A helical glutamine, flanked by acidic side chains and a hydrophobic patch, marks this site on a TetR family transcriptional regulator from Actinomycetes. The binder is a nanobody, numbered sequentially along its chain. All structures and outcomes here are computed, not measured.

Target: MRREELLDAAEDLLCDQGSQALTLAAVAERAGCSKGGLLYHFSSKEALIKGMVERLIEDFDQLIAAQGHDTYTKNYLAATFAAVQSGRLRRWAVVTGASGNLYLLAPLRVAMARWHREGLGSEPDPAAAQIVRLACEGLWDVATHDPDLYDDDHYAELKRRLLDLLPA

Starting nanobody: QVQLVETGGGLVQPGGSLKLSCAASGSLSSFGLVGWYRQAPGKQRELVATMLRRWPIFSEDSVKGRFTISRDNAKNTVYLQMNSLKPEDTAVYYCNAFNVGRYSENYWGQGTQVTVSS

Predicted complex (target, then binder):
């Protein structure tokens, strides 16, 4: 059983049934593998949660790097809204909410600090870039607490307005 | 260490369909982001559609509702189903696999020509 398939099963279990459903046995059953097969990749529930957190960090970094705009902040903005509109941001928020342990979120805290500071000295308007990044970070909080607060038209307008704050 | 090979391009009339395939010689499991780009003569290469893991995550506005990206994990292959083709879809289509890890990896196929013409 591939590590990726186990992480997929864990994420689906969390999103479908909540954090109380996340057990090694339940993940193995959902992935269609033995407990031994799961334990080869993940020795504990904590290791599994850490793996999901590390994957979301990697995935968001890849999404940012793939956007192709001329500044990091424009790429960050575009990646955030791609994640929102595809439902990925909500699912990532569920993963982070399931940790229950601040140490399991330490890699995310480090990544968030990096996302906030990356390339800021090279931005044409660093203050505007900070404002846009903070607004995007606010969407993670919204996805955690009220994922249905905005519809697609609202998100499209927010993205457009945030982009207007950045130099052309 | 990963080679991407596109197939399925060709000449098709407006309104027709094509299904592009991108077969990888190595594992794509370490690449969260895979996608299709296209480049028409004299134009910049543009993003058409991307998939983050098993999730379609982006489609260019001009192709929404007409093109569908998908992935077959058992075959290590990415697809682009192209329906209702228009002359402006004429381009070389490229498969891409992207990974930003400790060492960034960005692999491109050689491309497949799609020509939409009566």

In this first working design, the binder's Leu33, Phe98 and Asn99 surround that glutamine, target Gln62, while its CDR2 arginines reach the acidic residues. Each candidate makes replacements in the working design and is compared with it.

## Candidate 1

What do p.Leu33Ala, p.Leu52Phe and p.Arg54Leu do?

Prediction: The candidate comes out far behind, with no reliable placement. Binder Leu33 (CDR1) originally rests on target Gln62 and Leu63, Leu52 (CDR2) rests on target Asp59 and Trp92, and Arg54 (CDR2) pairs with target Asp12. Lost packing and charge may both matter.

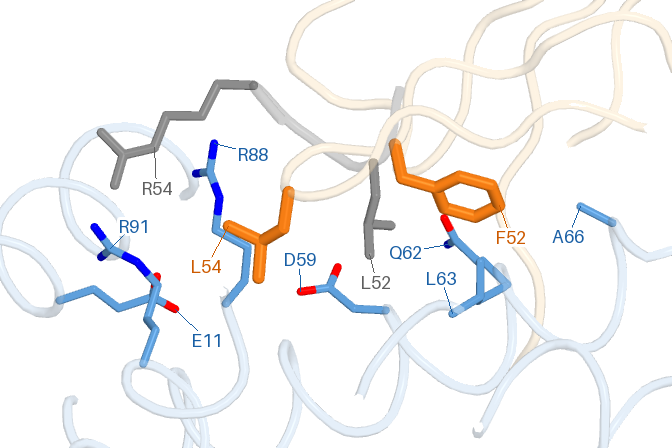
Replacements p.Leu52Phe and p.Arg54Leu (old side chains gray, new orange) near target Asp59 and Arg91 (blue). Each close-up shows one of several predicted models, with close polar atoms joined by dashes; some don't hold up in repeat predictions, and the text doesn't count them.

## Candidate 2

How do p.Phe31Leu and p.Arg53Leu fare?

Prediction: They give a much poorer predicted binder, uncertainly positioned. Phe31 (CDR1) has no consistent contact, so suspicion falls on removing Arg53 (CDR2), whose salt bridges to target Glu4, Glu58 and Asp59 leucine cannot make.

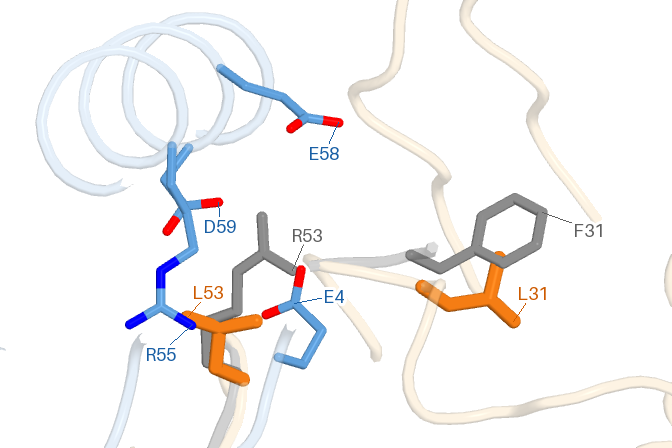
Replacements p.Arg53Leu and p.Phe31Leu, overlaid on the earlier pose, near target Glu4, Glu58 and Asp59.

## Candidate 3

What about p.Phe31Tyr, p.Leu33Asp and p.Arg53Met?

Prediction: This set is strongly deleterious, and no dependable complex emerges. Methionine lacks arginine's charge, while Asp33 puts an acid where leucine meets target Leu63, plausibly a second penalty.

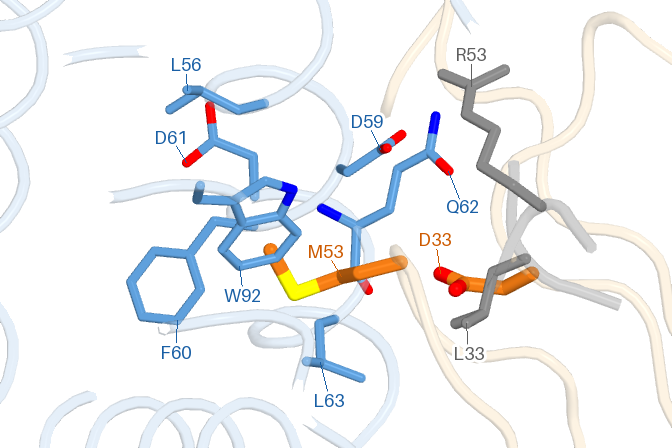
Replacements p.Arg53Met and p.Leu33Asp, overlaid on the earlier pose, near target Asp59 and Leu63.

## Candidate 4

What follows from p.Leu52Tyr and p.Phe98Asn?

Prediction: The result is far inferior by the score, its placement unresolved. Phe98 (CDR3) originally covers target Gln62, Ala65 and Ala66, a largely nonpolar patch that may suit asparagine poorly. Tyrosine may also crowd target Asp59 and Trp92.

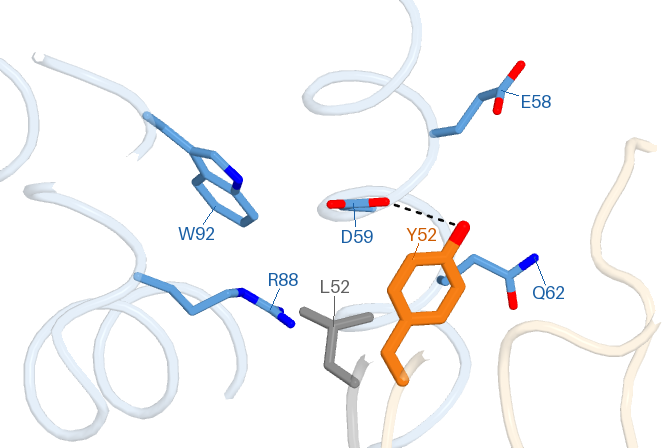
Replacement p.Leu52Tyr near target Asp59 and Trp92.

## Candidate 5

How do p.Leu33Ile, p.Pro56Thr and p.Phe98Leu compare?

Prediction: They are about neutral and are not kept. Ile33 retains target Gln62 but loses Leu63, and Leu98 retains the target alanines but loses Gln62. Thr56 (CDR2), like proline, only grazes the surface. Binder framework Tyr37 gains a hydrogen bond to the target's Ala66 backbone, perhaps offsetting the losses.

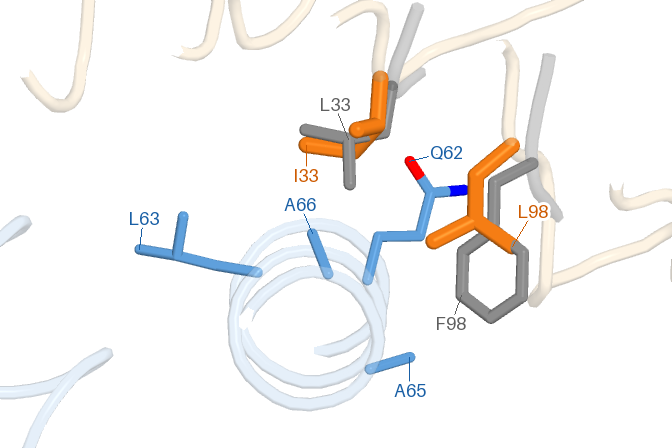
Replacements p.Phe98Leu and p.Leu33Ile near target Gln62 and Ala66.

## Candidate 6

What happens with p.Gly32Ala and p.Leu52Tyr?

Prediction: The pair falls far behind and cannot be placed reliably. Gly32 (CDR1) originally just brushes target Gln62. Tyr52 recurs from candidate 4, suggesting that a ring fits badly there.

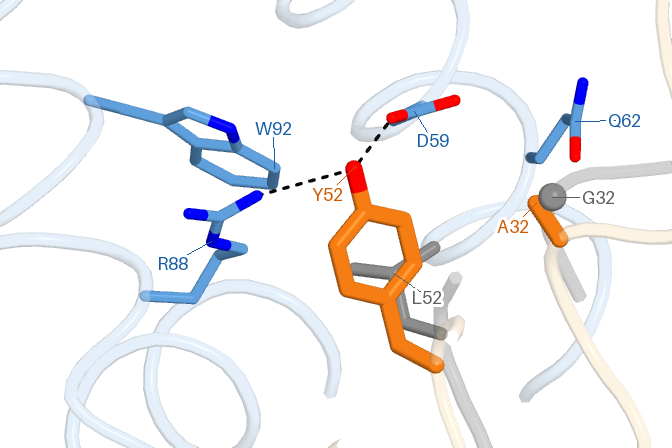
Replacements p.Leu52Tyr and p.Gly32Ala near target Asp59 and Gln62.

## Candidate 7

Where do p.Leu33Asn, p.Pro56Tyr and p.Phe98Ile lead?

Prediction: They yield a much poorer predicted binder with no settled orientation. Polar Asn33 may weaken packing against target Leu63, and losing the proline beside target Ser86 may reshape CDR2.

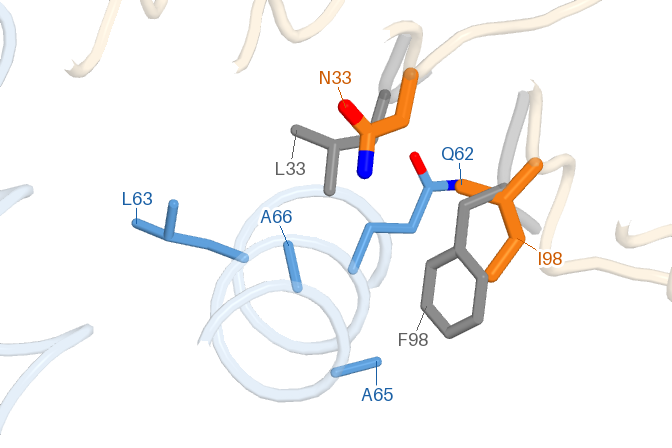
Replacements p.Phe98Ile and p.Leu33Asn near target Leu63 and Ala66.

## Candidate 8

What is the effect of p.Leu33Ile, p.Arg54Lys and p.Arg102Gly?

Prediction: It is strongly deleterious, leaving the interface uncertain. Ile33 is tolerated in candidate 5, and Arg102 (CDR3) has no lasting contact. Lysine keeps the charge at 54 but may not reproduce arginine's reach toward target Asp8 and Asp12.

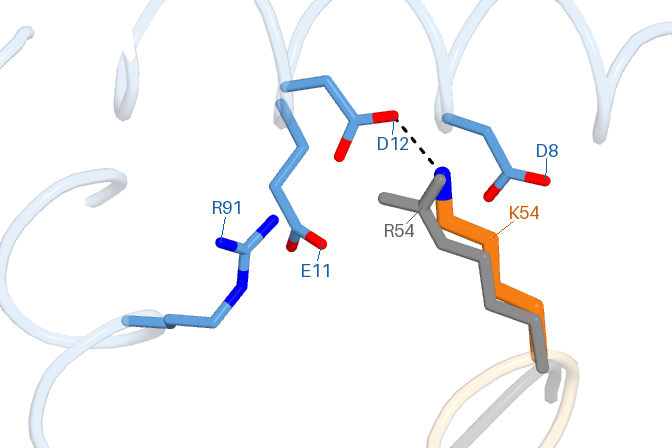
Replacement p.Arg54Lys near target Asp8 and Asp12.

## Candidate 9

How about p.Gly32Lys, p.Leu52Phe and p.Arg54Thr?

Prediction: By the score, this is far inferior, and its geometry is unreliable. Threonine cannot form a salt bridge with target Asp12, and binder position 52 again carries a possibly oversized ring.

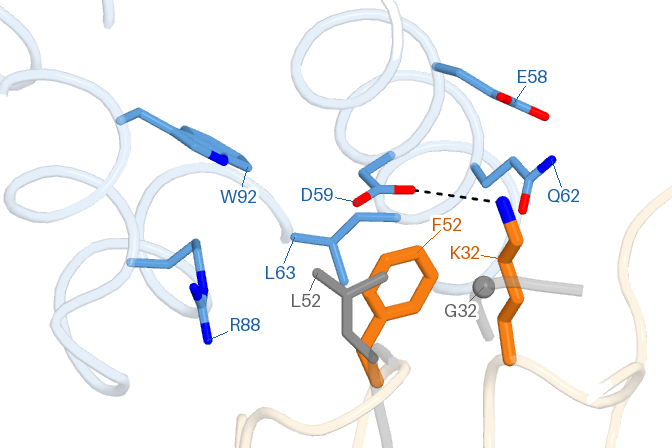
Replacements p.Leu52Phe and p.Gly32Lys near target Asp59 and Gln62.

## Candidate 10

What comes of p.Gly32Gln, p.Leu52Asn and p.Phe98Trp?

Prediction: The candidate lands far behind, without a credible docking. Asn52 gives up a hydrophobic side chain beside target Trp92, and Trp98 may be too bulky for the target's alanine patch.

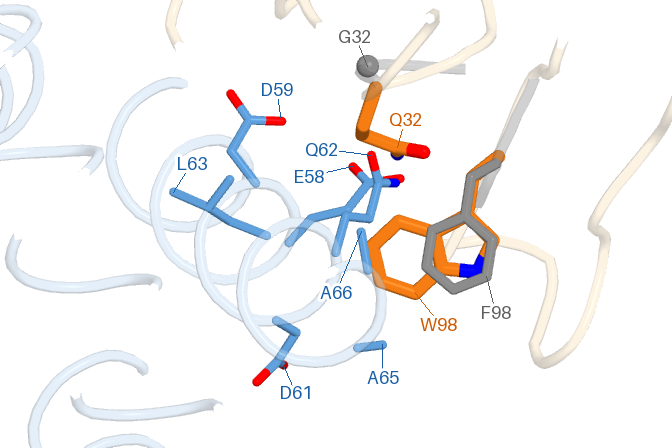
Replacements p.Phe98Trp and p.Gly32Gln, overlaid on the earlier pose, near target Gln62 and Ala65.

## Candidate 11

What do p.Gly32Leu and p.Val100His bring?

Prediction: The pair comes out far ahead and enters the working design. Both old residues only skim the target. Leu32 now lies against target Glu58 and Gln62, while His100 (CDR3) contacts target Ala65 and hydrogen-bonds through its own backbone to Gln62. Enclosing the glutamine more fully probably helps, though neither replacement is tested alone.

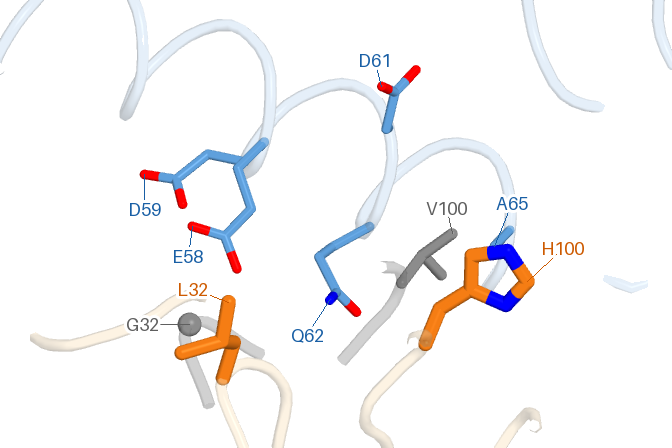
Replacements p.Val100His and p.Gly32Leu near target Glu58, Gln62 and Ala65.

## Candidate 12

How do p.Trp55Tyr, p.His100Ile and p.Gly101Ser perform?

Prediction: Together they are strongly deleterious. In CDR2, Tyr55 keeps tryptophan's packing against target Arg88, loses Arg91 and hydrogen-bonds to target Glu11. Ile100 preserves the backbone bond to target Gln62, and binder position 101 still makes no stable contact. These modest shifts do not explain the drop.

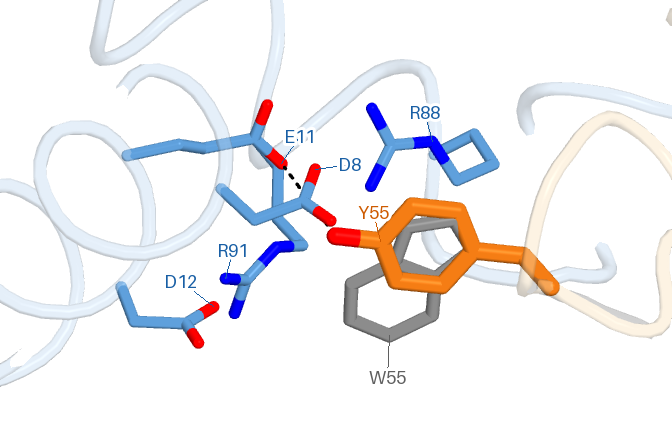
Replacement p.Trp55Tyr near target Glu11, Arg88 and Arg91.

## Candidate 13

What results from p.Leu52His, p.Arg53Tyr and p.His100Leu?

Prediction: This is a far poorer predicted binder, with no trustworthy arrangement. Tyr53 removes the positive charge facing the target's acidic cluster, a likely cost, though the other replacements may contribute.

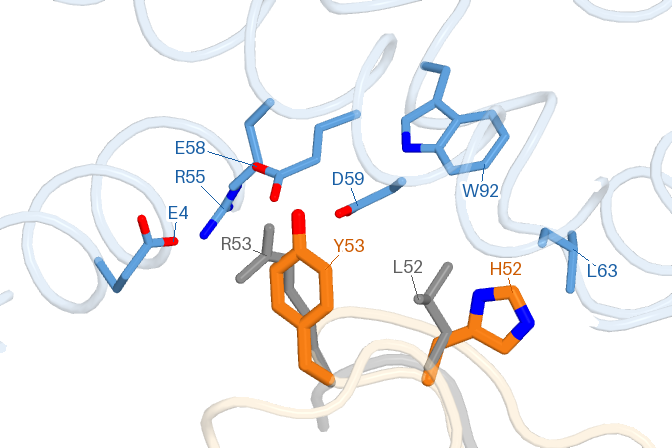
Replacements p.Arg53Tyr and p.Leu52His, overlaid on the earlier pose, near target Glu4 and Asp59.

## Candidate 14

Where do p.Leu32Pro, p.Leu33Ile and p.Phe98Leu leave the design?

Prediction: It is superior by the score, and all three carry forward. Pro32 keeps target Gln62 but releases Glu58, Ile33 adds target Ala66 to Gln62 and Leu63, and Leu98 still covers the alanines. Binder Ser29 and Tyr37 gain hydrogen bonds to target Arg2 and the Ala66 backbone, respectively. Ile33 and Leu98 also appear in neutral candidate 5, so any benefit from them may depend on their neighbors.

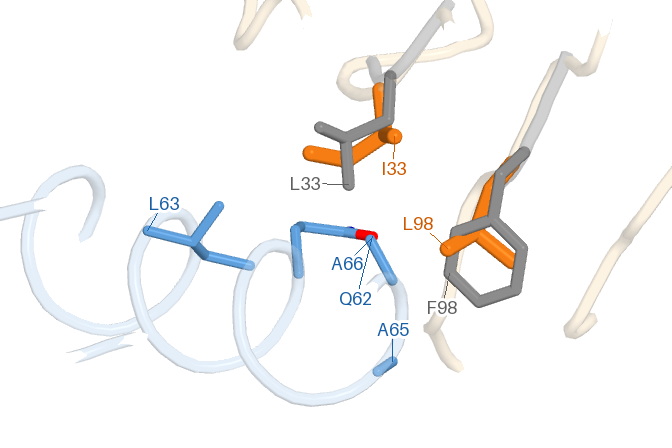
Replacements p.Leu33Ile and p.Phe98Leu near target Leu63, Ala65 and Ala66.

## Candidate 15

What changes with p.Ser29Tyr, p.Ile33Leu and p.Arg53Asn?

Prediction: The candidate drops far behind. Tyr29 (CDR1) trades a hydrogen bond to target Arg2 for one to Glu5, plus nearby packing. Asn53, however, offers just a hydrogen bond to target Asp59 in place of arginine's salt bridges, probably a poor exchange. Leu33 loses target Leu63, and binder Leu98 leaves the alanines.

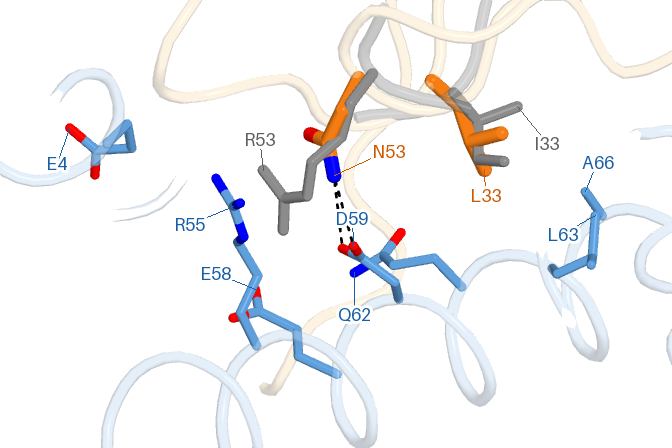
Replacements p.Arg53Asn and p.Ile33Leu near target Asp59 and Leu63.

## Candidate 16

How do p.Leu52Arg, p.Arg54Lys and p.Ile57Leu turn out?

Prediction: They are highly deleterious, and the complex is poorly defined. In the working design, Arg54 forms salt bridges with target Asp8 and Asp12, and Ile57 (CDR2) touches target Leu63. Lysine may bridge less well, and arginine may overfill binder position 52.

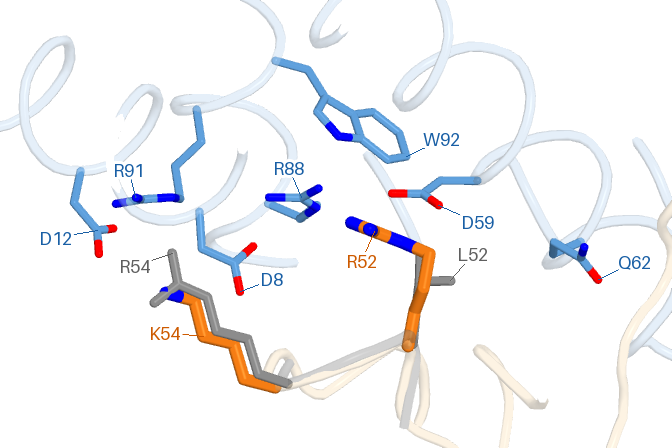
Replacements p.Arg54Lys and p.Leu52Arg, overlaid on the earlier pose, near target Asp8, Asp12 and Asp59.

## Candidate 17

What about p.Trp55Tyr, p.Ile57Tyr and p.Gly101Ser?

Prediction: This better predicted binder becomes the working design. Tyr55 retains packing against target Arg88 and Arg91 and adds a hydrogen bond to Arg91. Tyr57 extends from target Leu63 to Ala82 and Ser86, while Ser101 has no steady partner.

Binder Pro56 and Lys64 gain backbone-mediated hydrogen bonds with target Arg88 and Gln85, respectively. Against that, binder Ile33 loses target Leu63, Leu52 loses target Trp92, and binder Asp61 approaches the like-charged target Asp152. Candidate 12 shares Tyr55 and Ser101, so Tyr57, the retained His100 or the intervening replacements may explain the contrast.

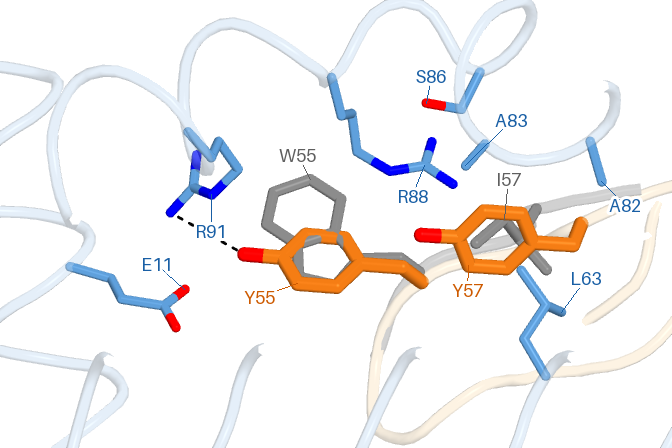
Replacements p.Ile57Tyr and p.Trp55Tyr near target Ala82, Ser86, Arg88 and Arg91.

## What the target wants

Candidate 17 is the best overall, far ahead of the start in the prediction. It carries p.Gly32Pro, p.Leu33Ile, p.Trp55Tyr, p.Ile57Tyr, p.Phe98Leu, p.Val100His and p.Gly101Ser.

Final nanobody: QVQLVETGGGLVQPGGSLKLSCAASGSLSSFPIVGWYRQAPGKQRELVATMLRRYPYFSEDSVKGRFTISRDNAKNTVYLQMNSLKPEDTAVYYCNALNHSRYSENYWGQGTQVTVSS

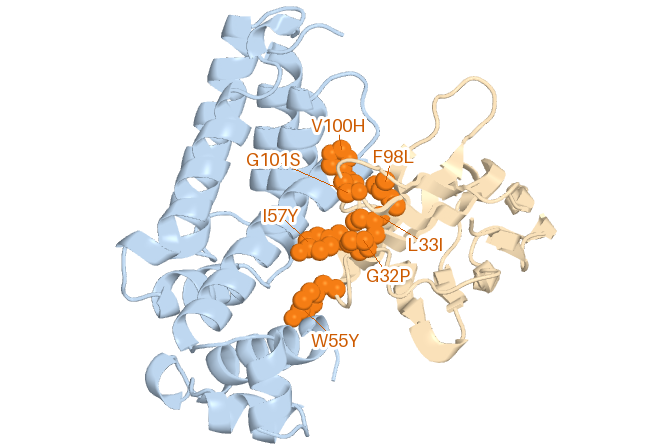
The final complex, with the target pale blue, the binder pale orange and side chains differing from the start as orange spheres.

The predictions favor arginines at binder positions 53 and 54, facing target Glu4, Asp59, Asp8 and Asp12, with leucine at 52. They favor an aromatic ring at 55 against target Arg88 and Arg91, and accommodate another at 57. Around target Gln62, Ala65 and Ala66, they favor compact nonpolar packing from the binder's Pro32, Ile33 and Leu98, supported by hydrogen bonds from Tyr37, Asn99 and the His100 backbone.

They disfavor replacing either arginine, even with lysine at 54, as well as rings or polar groups at 52 and small or polar residues at 33. Because every candidate combines replacements, these preferences for individual positions remain inferences.